# Reshaping a nanobody against thioredoxin

The target was thioredoxin from Bacillota: MTSININKEKFGQLIHKEKPVLVDFWAPWCGYCRRIGAAYEKISEEYSDILIAGKVNIDEEPQIAEAEKIEVIPTLVLYRNGKAIDSIVAPESKIMIENFINEALEK

The starting binder was a nanobody (VHH): QLQLVESGGGLVQAGGSLRLSCTASGSTGAMGWFRQGPGKEREFVASIGRDGGGIYYVDSVKGRFTISRDNAKNTLYLQMNSLKSEDTAVYYCAAEELLRGASRYHWGKGTRVTVSS

The two are predicted to dock like this:
């Protein structure tokens, strides 16, 4: 299964879970965001046992982007128990995203 | 820093039209319009890609609003027709600053549109 689309209500529910939530902050107009899309979806499938993967479209959810201080996209943030554990800006590859996830989860 | 200046807001009767403009201080990637009505959260209205393609609208404005841009003037437009009272809002321009491998989102200060019945 692929990632889920996250709106404001779902964002609040998901980030407070004990299961980690990986969030891709993106926009349809952002070419760099689209280029990592396939890699992100593969990771969403491969990591489904240990995290929930979602996407926030900042055009549709500008208040989430403002509250989470997302100024640059694509940005991936890993959440657990209501807290942002770590973030990575502009990952260029599946491997970069995997390394990010693995390192963030060991903190 | 990229600067965005909106204009064209004002008071208009329901059923009327307004054209909003947003001039950027330099070239941009994609651009868009958002609005915040009284007592409401800011919402997406429309966006347009750098080359004029990739146009998206929120459902409530489809068929009534048209987004366009003139890159020679670094200017974004929103033609608003068949205005309704629920279109009353501060309208914000947004633009993409293209970075290496990423994009930064910029906002204007807004222009007020009031639609009277």
């Amino acid at each position: 299964m692929t990632s889920i689309n996250i709106n404001k209500e779902k964002f609040g529910q998901l980030i407070h879970k004990e299961k980690p939530v990986l969030v891709d902050f993106w926009a349809p107009w952002c070419g760099y965001c689209r280029r990592i899309g396939a890699a992100y979806e593969k990771i969403s499938e491969e990591y489904s046992d240990i995290l929930i993967a979602g996407k926030v479209n900042i055009d549709e959810e500008p208040q989430i982007a403002e509250a989470e201080k997302i100024e640059v996209i694509p940005t991936l943030v890993l959440y657990r128990n209501g807290k942002a554990i770590d973030s990575i800006v502009a990952p260029e590859s599946k491997i970069m995203i995997e390394n990010f996830i693995n390192e963030a989860l060991e903190k | 820093q990229l600067q965005l200046v909106e204009s064209g807001g004002g008071l208009v009767q329901a059923g009327g039209s307004l054209r909003l403009s947003c001039t950027a201080s330099g070239s941009t990637g994609a651009m868009g319009w958002f609005r915040q009505g009284p007592g409401k959260e800011r919402e997406f209205v429309a966006s347009i890609g750098r080359d004029g393609g990739g146009i998206y609208y929120v459902d409530s404005v489809k068929g009534r609003f048209t987004i366009s841009r003139d890159n020679a003037k670094n200017t974004l437009y929103l033609q608003m027709n068949s205005l309704k009272s629920e279109d009353t809002a501060v309208y914000y321009c947004a633009a993409e600053e293209l970075l290496r491998g990423a994009s930064r989102y910029h906002w204007g200060k807004g222009t007020r549109v009031t639609v009277s019945s």

The site lay around the target's redox-active motif. Its loops offered the aromatic Trp29 and Tyr32, along with Cys30 and the nonpolar Ile58, Val72, Ile73, Pro74 and Ala90, interspersed with the acidic Asp59, Glu71 and Glu92. Tyr32 itself sat just within a helix, and helices also presented Lys8, Pro62, Gln63 and Glu66.

Every structure and every effect on binding described here was predicted by computer, and none was measured. Residues are numbered sequentially along each chain, without an antibody numbering scheme. Each variant was made from, and compared with, the best design up to that point, called the working design.

## 1. Ser103His

The first substitution put histidine in place of Ser103 in the binder's third complementarity-determining region (CDR3). The starting design could not be placed reliably on the target, so the serine had no assignable contacts. The variant ranked worse. Its placement was also uncertain, leaving no structural explanation, and the starting sequence remained the working design.

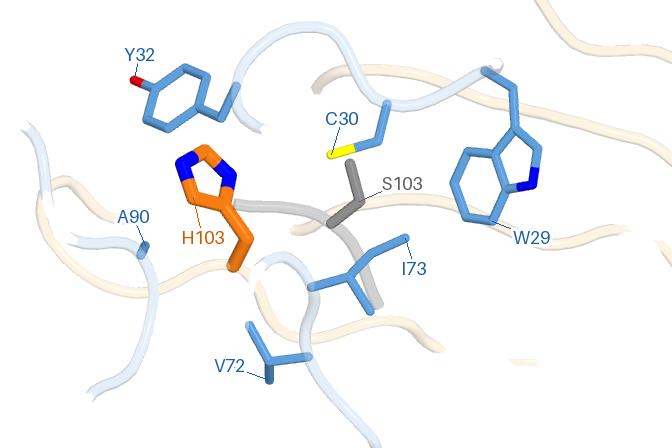
Ser103His is shown near target Trp29, Tyr32 and Ile73, with the old side chain in gray, the new one in orange and target residues in blue. Each close-up shows one of several predicted models, with close polar atoms joined by dashes; only those that persist from model to model count as bonds in the text.

## 2. Glu96Asp, Ser103Ala and Tyr105Trp

Three CDR3 residues, none with defined contacts yet, changed together: an acid was shortened, a hydroxyl removed and an aromatic ring enlarged. The combination came out behind in the prediction and was dropped. There was still no dependable arrangement of the two proteins from which to read a cause.

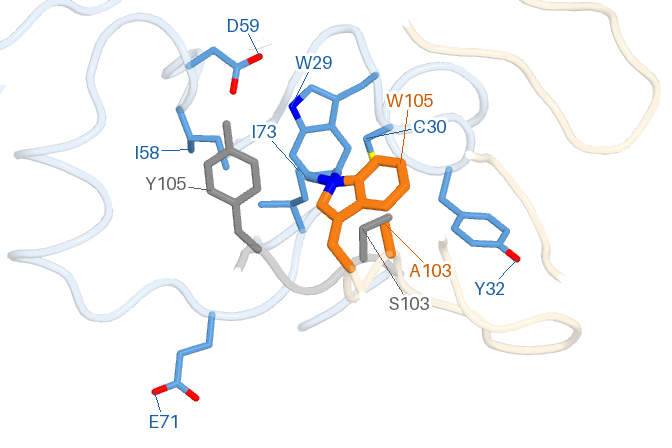
Ser103Ala and Tyr105Trp are drawn with target Trp29, Ile58, Glu71 and Ile73.

## 3. Gly54Ser, Arg100Lys and Tyr105Ile

Gly54 in the binder's CDR2 became serine, while in CDR3 Arg100 became lysine and Tyr105 became isoleucine. None of the old residues had a known partner. This variant ranked better and became the working design.

A defined complex now emerged, with Ile105 resting against target Trp29 and Ile73. Neither Ser54 nor Lys100 made lasting contact. A compact, branched hydrocarbon may suit that nonpolar patch better than a long phenol, although the three substitutions were not separated and none can take the credit alone.

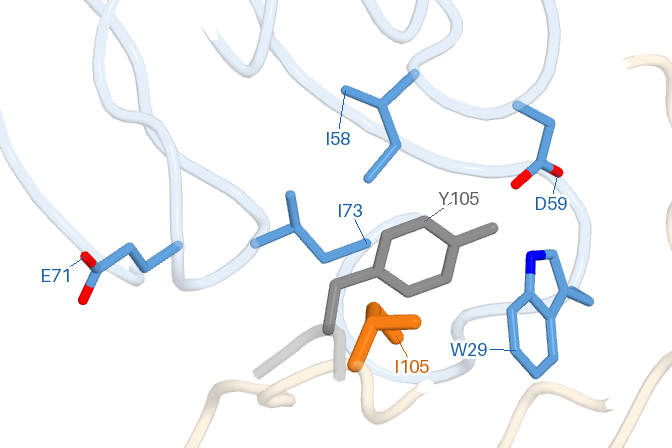
Tyr105Ile appears among target Trp29, Ile58 and Ile73.

## 4. Leu98Lys and Gly101Leu

In CDR3, Leu98 had only grazed target Tyr32, and Gly101 had lightly brushed Tyr32, Pro74 and Ala90. Changing them to lysine and leucine, respectively, was predicted to strengthen binding, and both substitutions were kept.

Leu101 packed against target Tyr32 and Glu92, while Lys98 had no consistent partner. The interface also shifted elsewhere. Binder Phe34 moved from target Trp29 to Pro62, and binder Glu41 gained packing and a salt bridge with target Lys8. Binder Ala94 left Trp29, and Leu99 lost a backbone hydrogen bond to Tyr32. Giving position 101 a side chain able to cover an aromatic ring plausibly helped, but Lys98 or the wider rearrangement could also have contributed.

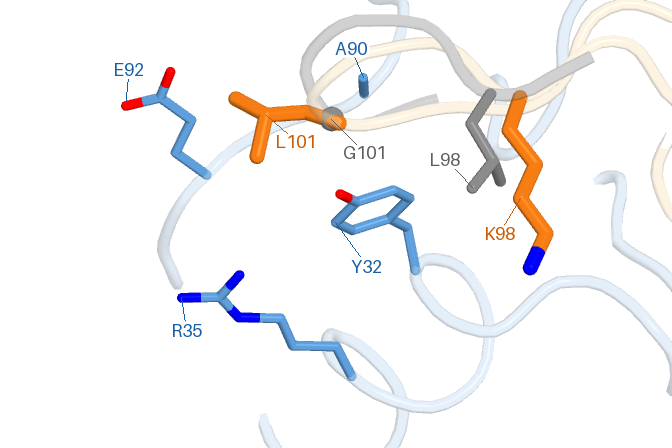
Gly101Leu and Leu98Lys are shown with target Tyr32, Arg35, Ala90 and Glu92.

## 5. Leu99His and Ile105Phe

Histidine replaced binder Leu99, which just reached target Val72, and phenylalanine replaced Ile105. By now that isoleucine lay against target Trp29, Ile58 and Ile73, with its backbone hydrogen-bonded to that of Glu71. Predicted affinity decreased sharply, so the working design stood.

Phe105 touched the same nonpolar residues and Glu71, but the backbone bond was gone, as was the packing of binder Ser103 on Trp29. His99 made no stable contact. The larger ring may have pushed the two backbones apart, though the change at 99 could share the blame.

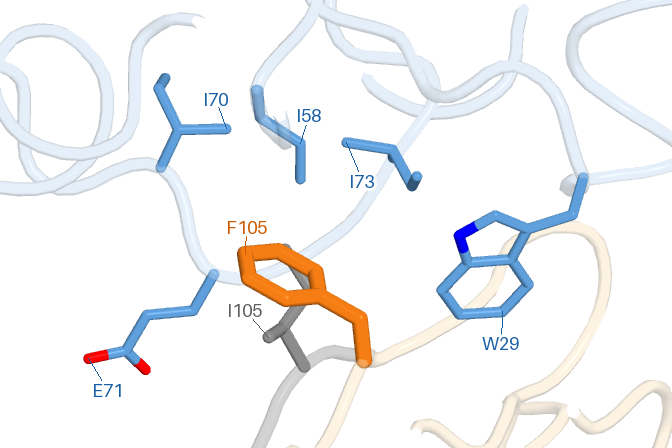
Ile105Phe is seen beside target Trp29, Ile58, Glu71 and Ile73.

## 6. Ala30Leu and Lys100Pro

Binder Ala30, at the end of CDR1, sat against target Trp29 and was enlarged to leucine. Lys100, which had no steady partner, became proline. By the model, this variant was far less likely to bind, and it was discarded. It could no longer be positioned with confidence. Leucine might have crowded Trp29, or proline might have distorted CDR3 by restricting its backbone.

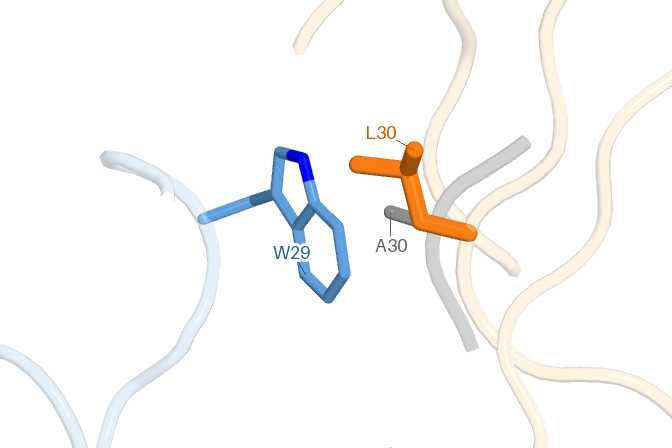
Ala30Leu is drawn next to target Trp29.

## 7. Leu99Tyr

A lone substitution exchanged binder Leu99, with its glancing contact to target Val72, for tyrosine. The variant ranked far worse, and leucine stayed. Tyr99 found no lasting partner, and binder Ser103 again lost its packing on Trp29. So large a penalty at such a marginal contact suggests that Leu99 helped shape the loop for its neighbors.

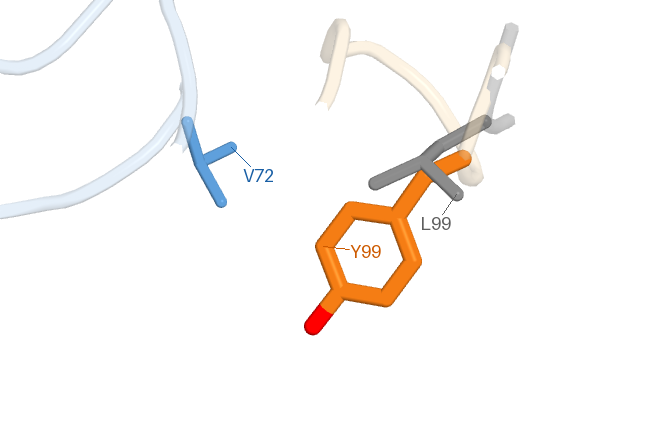
Leu99Tyr is shown with target Val72.

## 8. Ser103Ile, Arg104Trp and Ile105Phe

Three consecutive CDR3 residues received bulky hydrophobic replacements. Ser103 had touched target Trp29 and bonded backbone to backbone with Ile73, Arg104 had leaned on Val72, and Ile105 had held its nonpolar patch and its bond to Glu71. The trio came out far behind in the prediction and was not kept.

No reliable complex remained. The original stretch paired with the target's backbone much as a short beta strand would, and the added bulk probably prevented so close an approach.

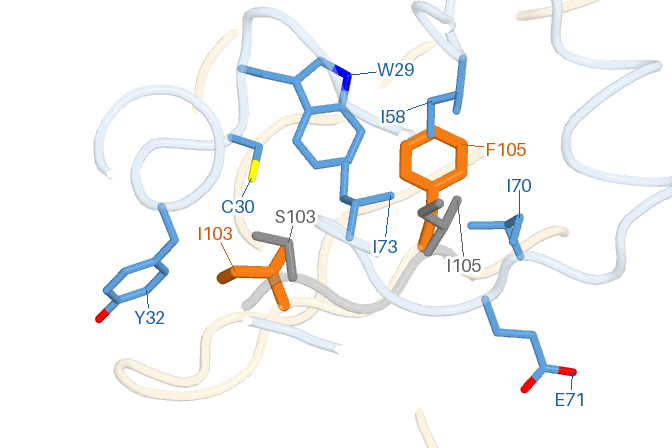
Ser103Ile and Ile105Phe are overlaid on the earlier design's pose, near target Trp29, Ile58, Glu71 and Ile73.

## 9. Ile105Val

Valine trimmed one carbon from binder Ile105, which spanned target Trp29, Ile58 and Ile73. The substitution was predicted to weaken binding, and isoleucine was retained. Val105 preserved the Trp29 contact and the backbone bond to Glu71 but no longer reached Ile58 or Ile73. That extra carbon therefore seems to have filled useful hydrophobic space.

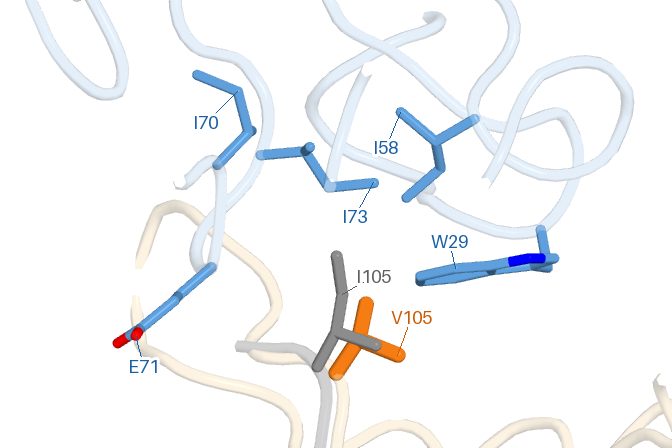
Ile105Val appears with target Trp29, Ile58, Glu71 and Ile73.

## 10. Ala30Gln

Binder Ala30, whose methyl group met target Trp29, was changed to glutamine. Predicted affinity increased, and Gln30 joined the working design.

The new residue packed on the same tryptophan, so the identity of its partner does not explain the gain. One possibility is that glutamine, flexible and unbranched near the backbone, covered more of the indole ring while leaving its polar tip in water.

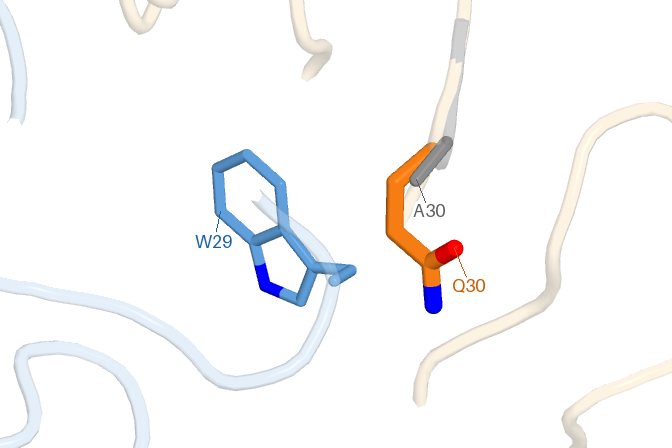
Ala30Gln is pictured beside target Trp29.

## 11. Leu101Gly and Ile105Leu

Binder Leu101, which lay against target Tyr32 and Glu92, reverted to glycine. Ile105, on Trp29, Ile58 and Ile73, became its isomer leucine. The pair ranked much worse and was set aside.

Gly101 only skimmed Tyr32, Pro74 and Ala90. Leu105 kept Trp29, Ile58 and the Glu71 backbone bond but lost Ile73. Binder Leu99 settled more firmly on target Val72, apparently too little to make up for thinner packing at both substituted positions.

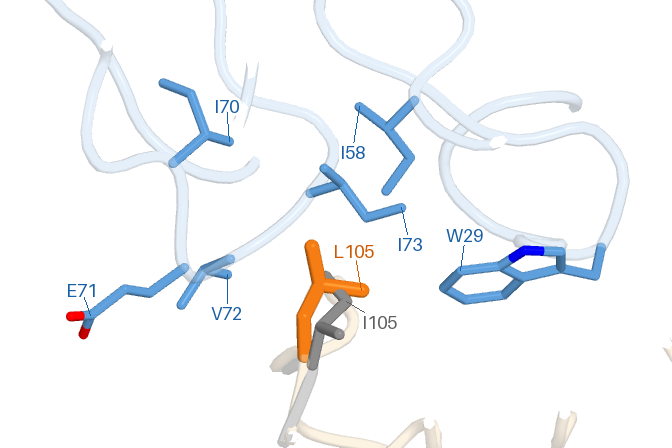
Ile105Leu is shown among target Trp29, Ile58, Glu71 and Ile73.

## 12. Gln30Leu and Arg104His

Leucine replaced binder Gln30 next to target Trp29, and histidine replaced Arg104 next to target Val72. The model made binding far less likely, and neither substitution was carried forward. The binder had no trustworthy placement. Both variants containing Leu30 had now behaved this way, which casts suspicion on leucine there, although each carried a second substitution.

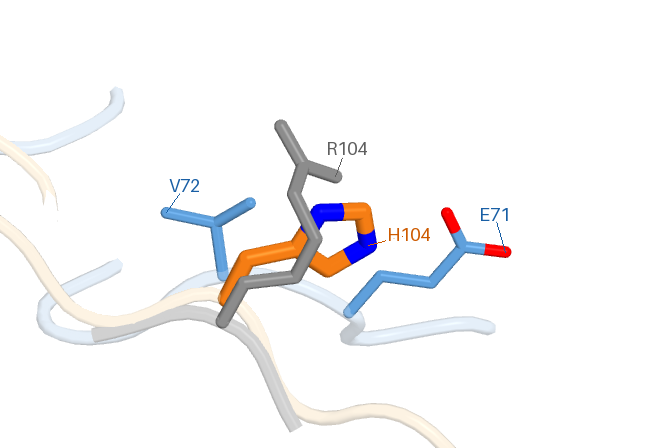
Arg104His is drawn with target Glu71 and Val72.

## 13. Ile105Tyr

This variant restored the starting tyrosine at binder position 105, where isoleucine contacted target Trp29, Ile58 and Ile73 and bonded to the Glu71 backbone. It came out far behind, leaving the working design unchanged.

This one reversal was enough to make the complex uncertain again, supporting the idea that Tyr105Ile mattered in variant 3. The patch probably could not accommodate a phenol ring while the backbones stayed paired.

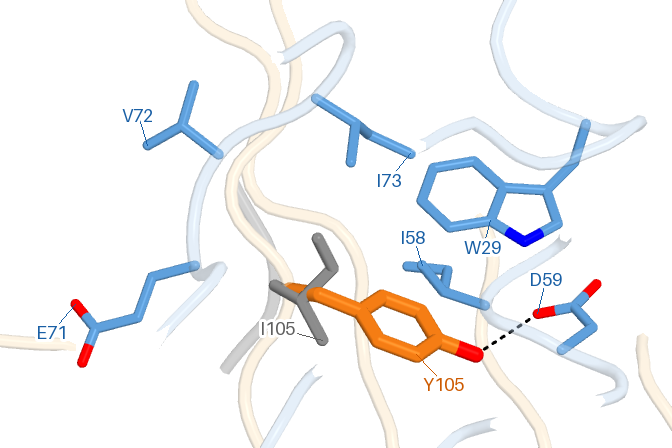
Ile105Tyr is seen near target Trp29, Ile58, Asp59 and Ile73.

## 14. Glu96Tyr and Ile105Lys

Binder Glu96, which rested on target Trp29, became tyrosine, while Ile105 on the adjoining nonpolar patch became lysine. Predicted affinity fell steeply, and the variant was dropped. With no well-defined complex, the cause can only be inferred. Burying a charged amine among Trp29, Ile58 and Ile73 would be costly, and a ring at 96 may have added crowding.

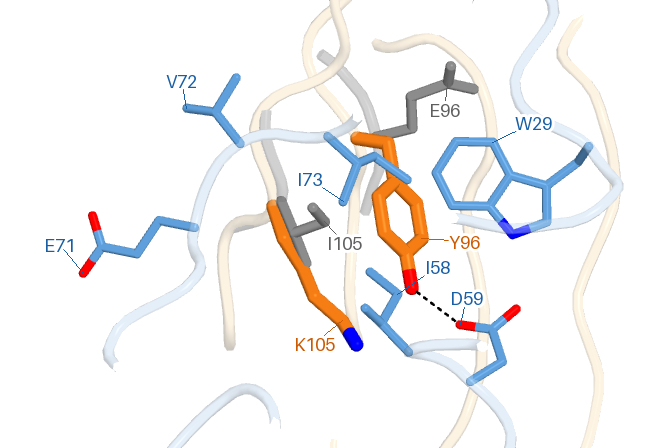
Ile105Lys and Glu96Tyr appear with target Trp29, Ile58, Glu71 and Ile73.

## 15. Glu96Leu, Leu101Asn and Ile105Lys

Here Ile105Lys was combined with leucine at binder position 96 and asparagine at 101. Glu96 and Ile105 had both touched target Trp29, and Leu101 had covered Tyr32 and Glu92. Together these substitutions were predicted to weaken binding greatly, and none was kept.

The binder's position was again unresolved. Two hydrophobic contact residues had turned polar, a likely cost that a greasier residue at 96 did not offset.

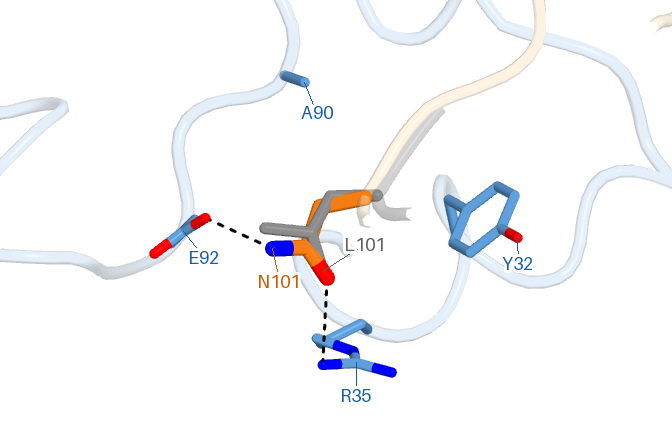
Leu101Asn is shown beside target Tyr32, Arg35, Ala90 and Glu92.

## 16. Leu101Asp and Ser103Phe

Aspartate took over from binder Leu101, beside target Tyr32 and Glu92. Phenylalanine took over from Ser103, which touched Trp29 and paired with the Ile73 backbone. The result ranked far below the working design and was discarded.

No convincing complex formed in the model. Aspartate could have been repelled by Glu92, and a phenyl ring was probably too large for the space the serine had occupied.

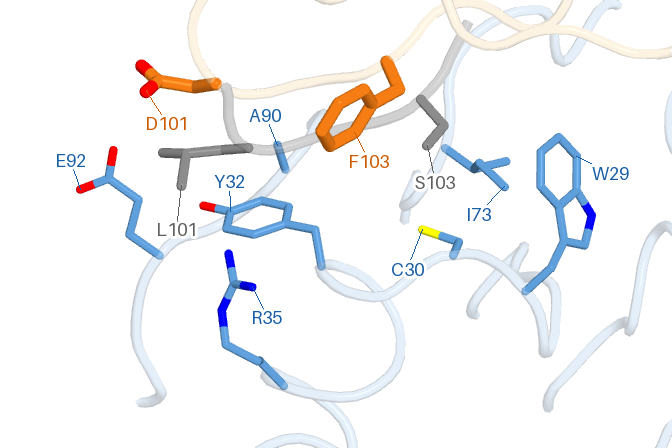
Ser103Phe and Leu101Asp are drawn with target Trp29, Tyr32, Ile73 and Glu92.

## 17. Leu99Phe and Ser103Ile

Binder Leu99, in faint contact with target Val72, became phenylalanine, and Ser103, close against Trp29 and the Ile73 backbone, became isoleucine. A large decrease in predicted affinity followed, so both old residues stayed.

The variant lacked a reliable binding geometry. This fitted the earlier results with rings at 99 and bulk at 103, without showing which mattered more here.

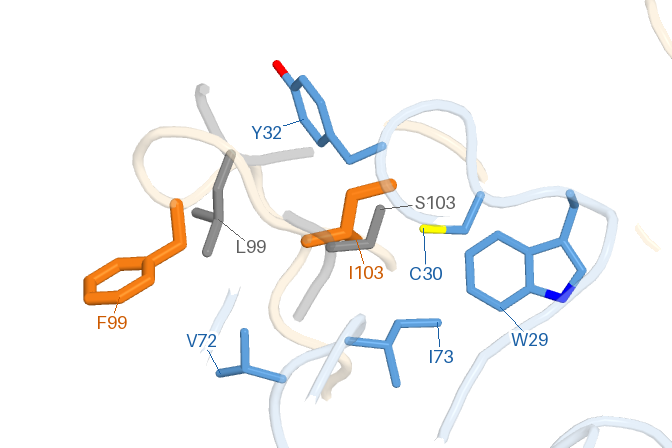
Ser103Ile and Leu99Phe are pictured with target Trp29, Tyr32, Val72 and Ile73.

## 18. Tyr56Ile and Arg104Gly

Tyr56, at the edge of the binder's CDR2 and without a regular target contact, became isoleucine. Arg104, which lay on target Val72, became glycine. This variant came out ahead in the prediction and was adopted as the working design.

Ile56 also had no steady contact, and Gly104 merely brushed Glu71 and Val72. Its neighbors, however, gained packing: Ser103 on target Ile73 and Ile105 on target Glu71. Removing the arginine side chain may have let the paired stretch settle closer, although an indirect effect of Ile56 cannot be excluded.

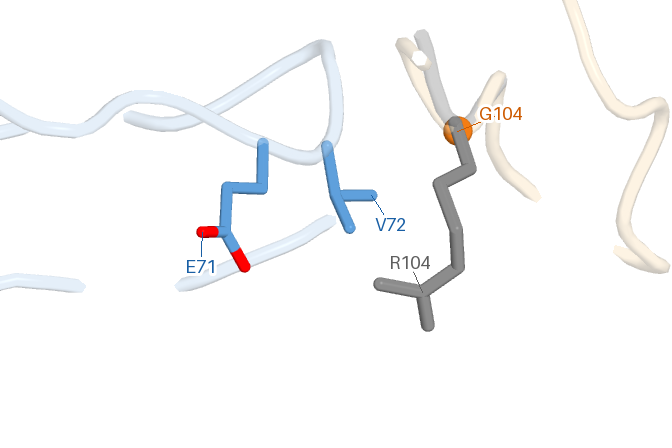
Arg104Gly is shown next to target Glu71 and Val72.

## 19. Leu101Thr and Ala102Tyr

Threonine replaced binder Leu101, the partner of target Tyr32 and Glu92. Tyrosine replaced Ala102, which lightly touched Tyr32, Val72, Ile73, Pro74 and Ala90. By the model, the variant was much less likely to bind, and it was not retained.

Its position on the target was uncertain. Alanine's light contacts may have reflected an enclosed spot with no room for a ring, and threonine would have offered Tyr32 less nonpolar surface.

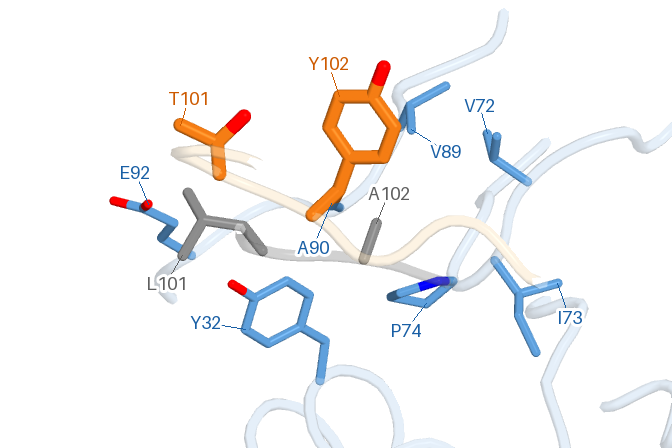
Ala102Tyr and Leu101Thr appear among target Tyr32, Val72, Pro74, Ala90 and Glu92.

## What this thioredoxin wants from a binder

The best design was variant 18: QLQLVESGGGLVQAGGSLRLSCTASGSTGQMGWFRQGPGKEREFVASIGRDGGSIIYVDSVKGRFTISRDNAKNTLYLQMNSLKSEDTAVYYCAAEEKLKLASGIHWGKGTRVTVSS

It ranked far better than the start and had a confidently predicted interface. It carried Ala30Gln, Gly54Ser, Tyr56Ile, Leu98Lys, Arg100Lys, Gly101Leu, Arg104Gly and Tyr105Ile.

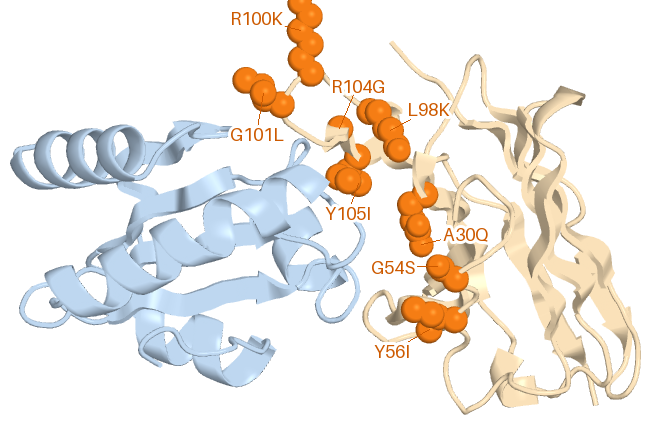
The whole final complex is shown with the target in pale blue, the binder in pale orange and side chains that differ from the start as orange spheres.

The predictions favor a CDR3 that pairs with the target's backbone, joining binder Ser103 to target Ile73 and binder Ile105 to target Glu71. At 105 they favor isoleucine, which reached Trp29, Ile58 and Ile73 while preserving that pairing. Small residues appear to suit the stretch before it, with alanine at 102, serine at 103 and glycine at 104, though most of that evidence came from combined substitutions.

Around this core, the favored design covered both target aromatics. Gln30 and Glu96 helped enclose Trp29, Leu101 lay on Tyr32, and Lys100 made a backbone hydrogen bond to Tyr32. Leucine was preferred at 99 despite its slight contact. The binder's framework added Phe34 against target Asp59 and Pro62, with salt bridges from Glu41 to target Lys8 and from Arg42 to target Glu66, although those positions were never varied.

The predictions argue most directly against tyrosine at 99 or 105 and against shortening 105 to valine. Less directly, they disfavor other rings at those positions, lysine at 105, bulk at 102 or 103, glycine or polar residues at 101, and leucine at 30.